Ranking minibinder variants against a 16S rRNA aminocarboxypropyltransferase

The target is the 16S rRNA aminocarboxypropyltransferase of Thermoplasma volcanium.

Target sequence: MTGIYYLYLRQDDPKKATMRKLERFGLAKRVDIKGVGLKLVLTPYADIFLSREDAVLYEKYGLCVIEGSWNKIDSIKSLKFRIERRLPALLAANPVNYGKIGILSSVEATAAALYIIGYWDTAYALLSKFSWGLNFIKLNENPLNEYSTADRSEIKKIEESYFG

Starting binder: METKKRKWKKKLIKIAIENLKYAYKNTMANGEEEELKKYFTEEDRKEIEASEDPEEATSKVLEKHKDVLKKGENSDDVFSILAFLYFLFQQ

However plausible they seem, the structures and binding effects described here are computed, not measured.

Is there any binding benefit from W8Y/D77Q? None; it is a predicted liability, and the start remains the incumbent, the best design so far. The binder's W8 nestles among target L91, N142, P143, Y162 and F163 and hydrogen-bonds to the L139 backbone. In a shifted pose, Y8 keeps only L91 and F163, while binder position 77 leaves target P95. Either swap could be responsible.

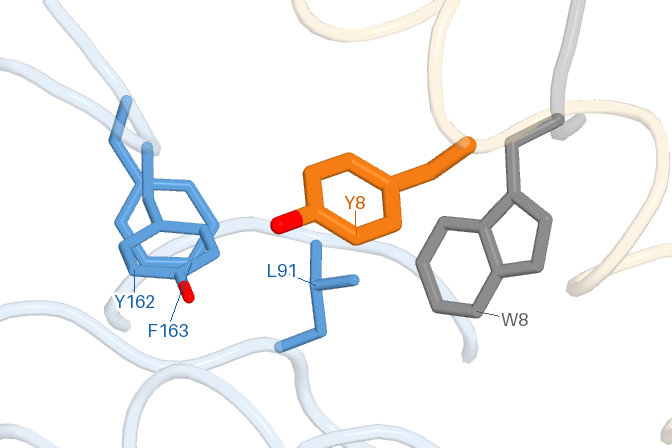
W8Y beside target L91, Y162 and F163, with the old binder overlaid on the new pose (old side chain gray, new orange, target blue). Each close-up shows one of several predicted models, with close polar atoms joined by dashes; a bond that most other predictions lack is treated as absent in the text.

What happens to binding in the W8F/N26E/G72P/E73K variant? It is predicted to stay put, so the incumbent stands. Phenylalanine cannot donate the hydrogen bond to target L139 but keeps most of tryptophan's neighbors, suggesting that a smaller aromatic can serve. The other swapped residues make no lasting target contact.

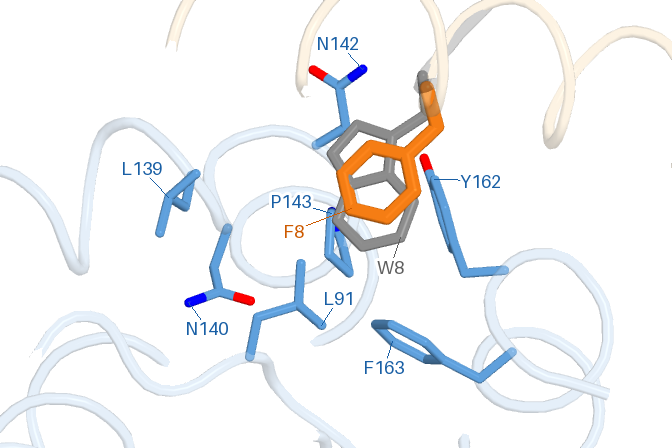
W8F among target L91, L139, P143, Y162 and F163.

Assuming L12F/N19M/S80Y/I81F were built, would it outbind the incumbent? Probably not; it is predicted to fall far short. The original residues touch target L91, L139 and N135 and hydrogen-bond to Y98 and the P95 backbone. The bulkier replacements may crowd this surface, but the variant has no reliable pose to show it.

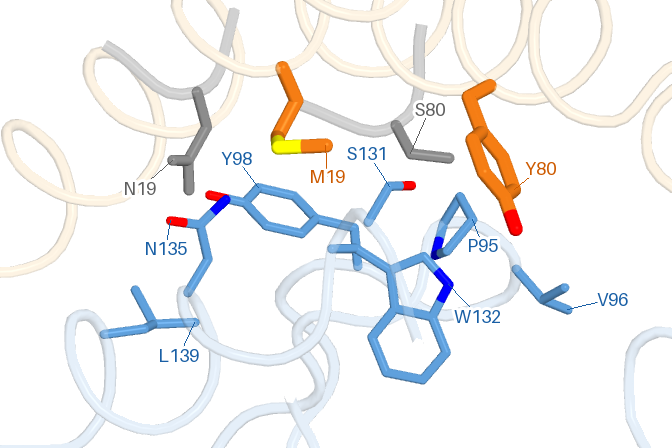
N19M/S80Y near target P95, Y98 and N135.

Suppose N19Q/S80N were introduced. What would happen to binding? It would be expected to weaken. The binder shifts, and both positions trade their hydrogen bonds with target Y98 and P95 for bonds with S131. The binder's K4 also loses its salt bridge to target E146. The new bonds apparently do not repay these losses.

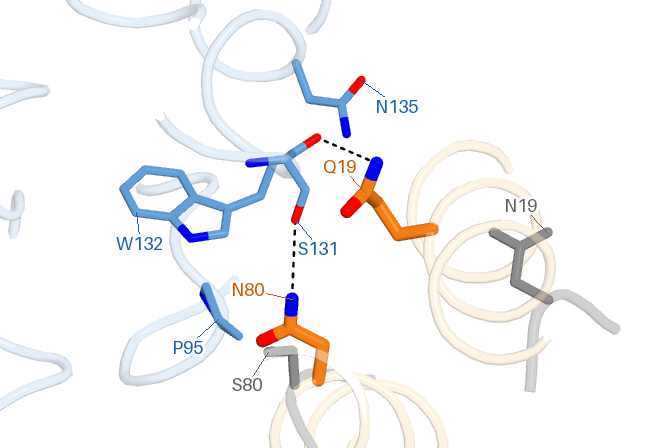
N19Q/S80N near target P95, S131, W132 and N135, with the old binder overlaid on the new pose.

If K4I/K11Y/L12F/F84S went in, would the complex be more or less stable? About equally stable, by prediction, so the incumbent stays. Replacing the lysines removes salt bridges to target E146 and E141, but in a shifted pose the binder's F12 reaches target P143 and Y162, and its S84 bonds to the target's Y98 backbone. Gains and losses may cancel.

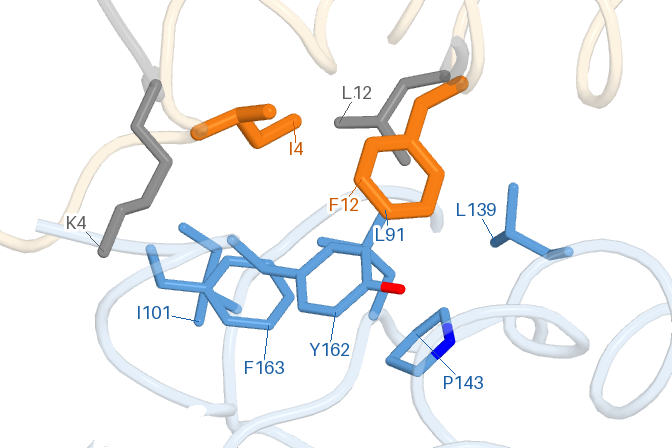
K4I/L12F near target L91, L139, Y162 and F163, with the old binder overlaid on the new pose.

Any binding benefit from R6Q/N19Q/N26E/D77I? Yes, a predicted benefit, and this variant becomes the incumbent. The binder's I77 lies against target P95 and Y98, rings that plausibly suit isoleucine better than a charged aspartate. Binder Q19 keeps the hydrogen bond to target Y98 and adds one to the N135 backbone, while binder E26 bonds to target S131. Position 6 stays off the interface. N19Q and N26E each appear in an earlier trial without a gain, which hints at D77I but does not isolate it.

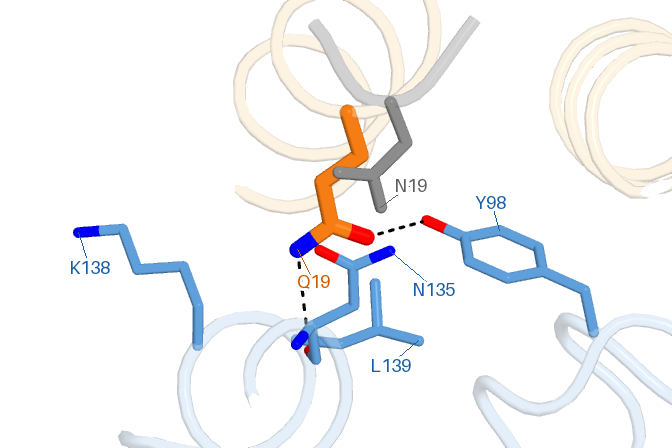
N19Q beside target Y98, N135, K138 and L139.

What happens to binding with W8Y/E26H? It is expected to stay about level, and neither swap is kept. The binder's Y8 makes the backbone hydrogen bond to target L139 that W8 lacks in this incumbent, though it leaves L91. Binder H26 loses the bond to target S131, possibly offsetting any gain.

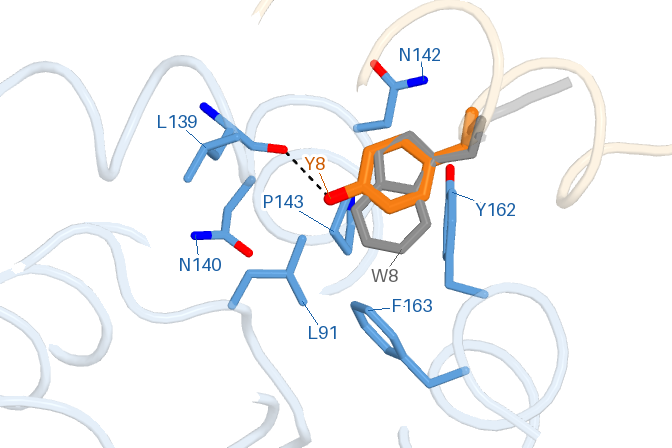
W8Y among target L139, N142, P143, Y162 and F163.

Assuming W8V/K11L were built, would it beat the incumbent? Probably not; predicted binding falls far short. Of tryptophan's target neighbors, valine reaches only Y162. Leucine cannot reproduce the lysine's salt bridge to target E141 or its hydrogen bond to N142. An underfilled pocket and the missing polar links may both contribute.

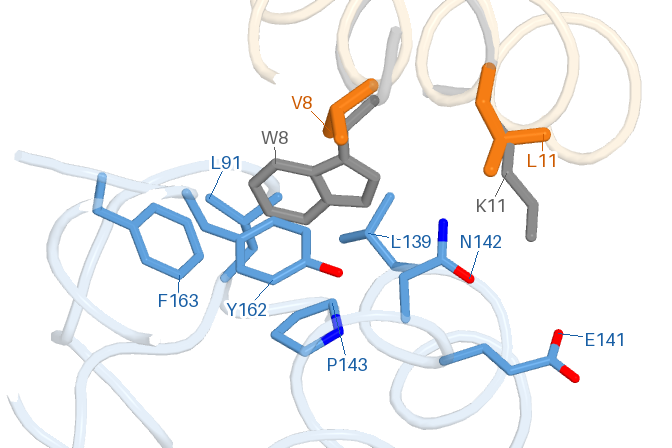
W8V/K11L near target L91, E141, N142 and Y162.

Suppose W8Y/S75K were introduced. How would binding respond? It is predicted to improve slightly, and both swaps join the incumbent. Here the binder's Y8 keeps all of tryptophan's neighbors and adds the hydrogen bond to the target's L139 backbone. In the binder's loop, S75K gives up a bond to target K15 and finds no regular partner. Tyrosine's ring and hydroxyl offer the more visible explanation, though the swaps are not separated.

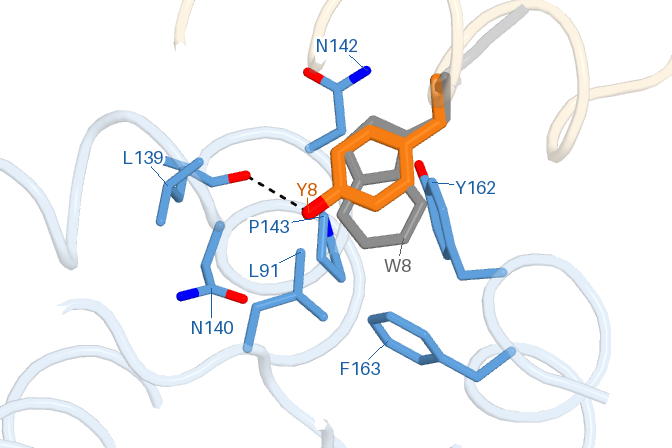
W8Y among target L91, L139, P143, Y162 and F163.

If K4R/Y8W/K11R/I81L went in, would the complex be more or less stable? Far less stable, as modelled. The swapped residues' contacts do not explain this: the arginines keep the salt bridges, tryptophan fills the pocket, and leucine still meets target Y98. Elsewhere, however, the binder's E26, N74 and S80 lose their hydrogen bonds to target S131, V96 and P95.

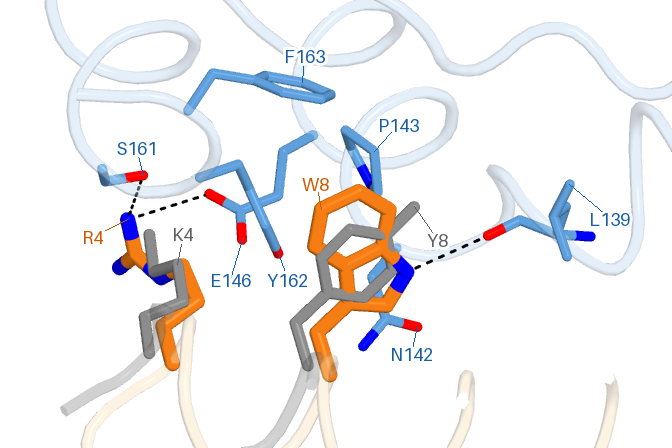
Y8W/K4R near target L139, E146, S161 and Y162.

Does Q19H/E63K bring any binding benefit? No predicted benefit and no harm, so the incumbent stands. Like glutamine, histidine hydrogen-bonds to target Y98 and rests against N135, which may be why little changes. Binder position 63 does not engage the target with either charge.

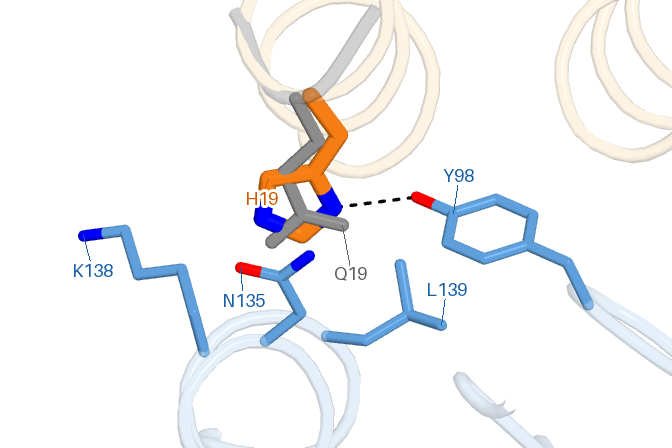
Q19H beside target Y98 and N135.

What happens to binding in the Y8F/V68S/N74D/I77F variant? It is predicted to go down. Without its hydroxyl, binder position 8 loses the bond to target L139. N74D exchanges a backbone hydrogen bond with target V96 for a salt bridge with K100, I77F keeps the same neighbors, and V68S lies off the interface. Since F8 is tolerated in an earlier trial, the missing hydroxyl may be only part of the cause.

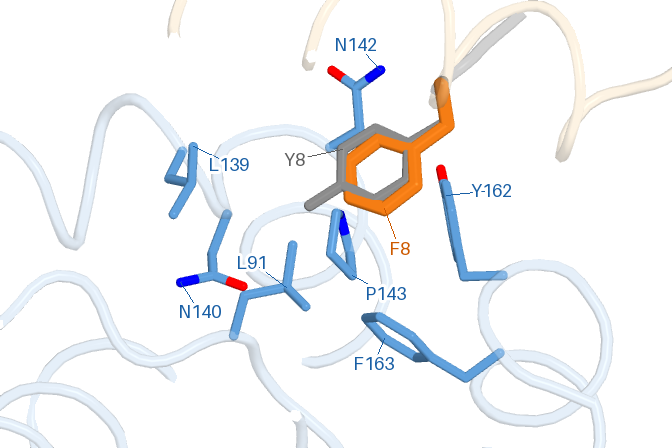
Y8F among target L91, L139, Y162 and F163.

Assuming A16L/I81W were built, would it bind better than the incumbent? Probably not; it is computed to be far worse. Both enlarged side chains press against target Y98, which the alanine only grazed. The binder's Q19 loses its hydrogen bond to that tyrosine, and its I15 parts from target L139, suggesting that extra bulk displaces useful neighbors.

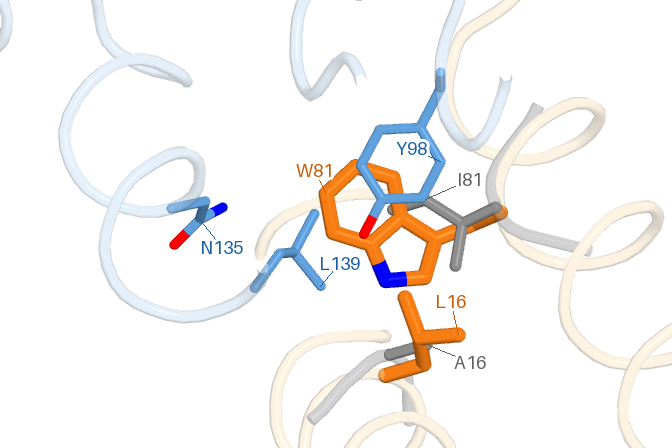
I81W/A16L near target Y98, N135 and L139.

Suppose K5S/Y8L/I15G/I81Q were introduced. What would become of binding? It would be expected to weaken greatly. The pose shifts, serine loses the lysine's hydrogen bond to target G164, and leucine loses the tyrosine's bond to target L139. Glycine gives up isoleucine's contacts with target K138 and L139 and may loosen the binder's first helix, while glutamine brings a polar group beside target Y98. The blame cannot be apportioned.

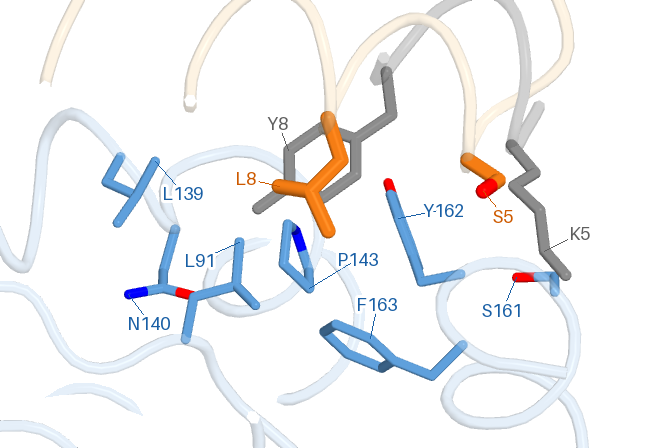
Y8L/K5S near target L91, L139, S161 and Y162, with the old binder overlaid on the new pose.

If N74S/D76N/S80N/F87K went in, would the complex be more or less stable? More stable, by prediction, and all four swaps are kept. The binder's N80 hydrogen-bonds to the backbones of target P95 and V96, where serine reached only P95. Its longer amide may take over the V96 bond that N74S surrenders. Binder N76 only brushes target P95, and K87 stays clear of the target. S80N also appears in an earlier, lower-ranked variant with a shifted pose, so any benefit seems to depend on context.

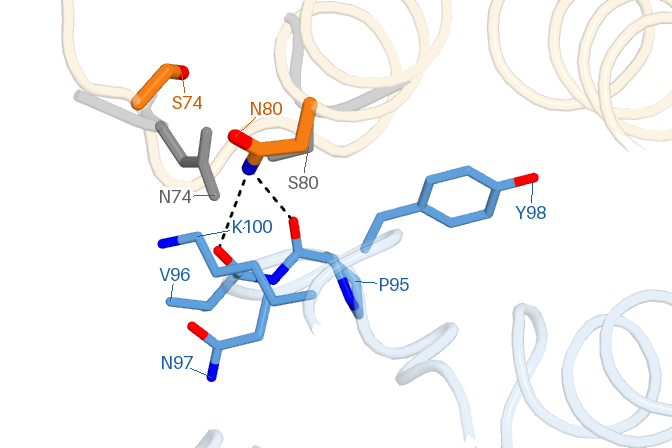
S80N/N74S beside target P95, V96 and Y98.

Any binding benefit from L12R/I15Y/K75D/F84H? None; it is a large predicted liability. L12R puts a charge against the target's nonpolar L91 and loses L139. The binder's D75 pairs with target K15 but sits near the like charge of target D13. Binder Y15 and H84 gain hydrogen bonds to target N135 and G99, yet Q19 loses its bond to target Y98. Poorly placed charges may outweigh the new bonds.

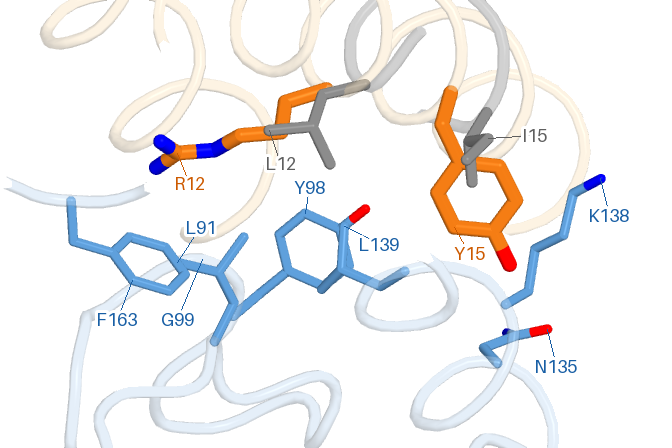
I15Y/L12R near target L91, N135, K138 and L139.

The best design overall carries R6Q/W8Y/N19Q/N26E/N74S/S75K/D76N/D77I/S80N/F87K. It is predicted to bind far better than the start, with a confidently modelled interface.

Final binder: METKKQKYKKKLIKIAIEQLKYAYKETMANGEEEELKKYFTEEDRKEIEASEDPEEATSKVLEKHKDVLKKGESKNIVFNILAFLYKLFQQ

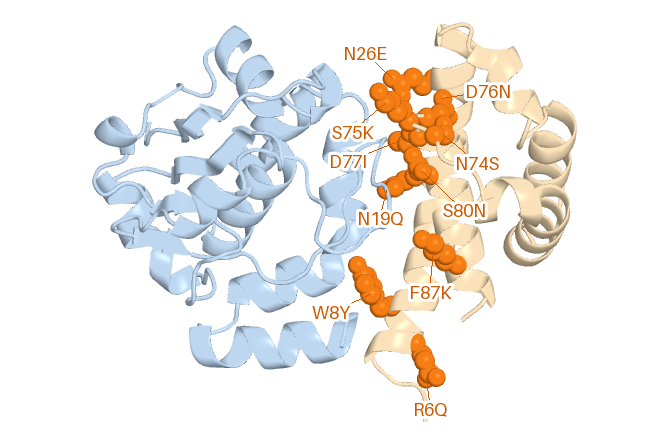
The final complex, with the target pale blue, the binder pale orange and the side chains that differ from the start as orange spheres.

What does this target want from a binder? Along the binder's first helix, the predictions favor an aromatic at position 8, in the pocket of target L91, P143, Y162 and F163, with perhaps a slight edge for tyrosine bonded to the L139 backbone. Around it, they favor lysines at 4 and 11 facing target E146 and E141, another at 5 reaching G164, and nonpolar side chains at 12 and 15 over L139. Farther along, glutamine or histidine at 19 bonds to target Y98, and glutamate at 26 to S131.

On the binder's fifth helix, the predictions favor a close fit to the target loop from P95 to G99: isoleucines at 77 and 81, phenylalanine at 84, and asparagine at 80 for backbone hydrogen bonds. They argue against a small or nonaromatic residue at 8, a charge at 12, crowding around target Y98, and replacing binder I81, since every variant that does so ranks far worse. Each trial changes several residues, so these preferences for single positions remain inferences.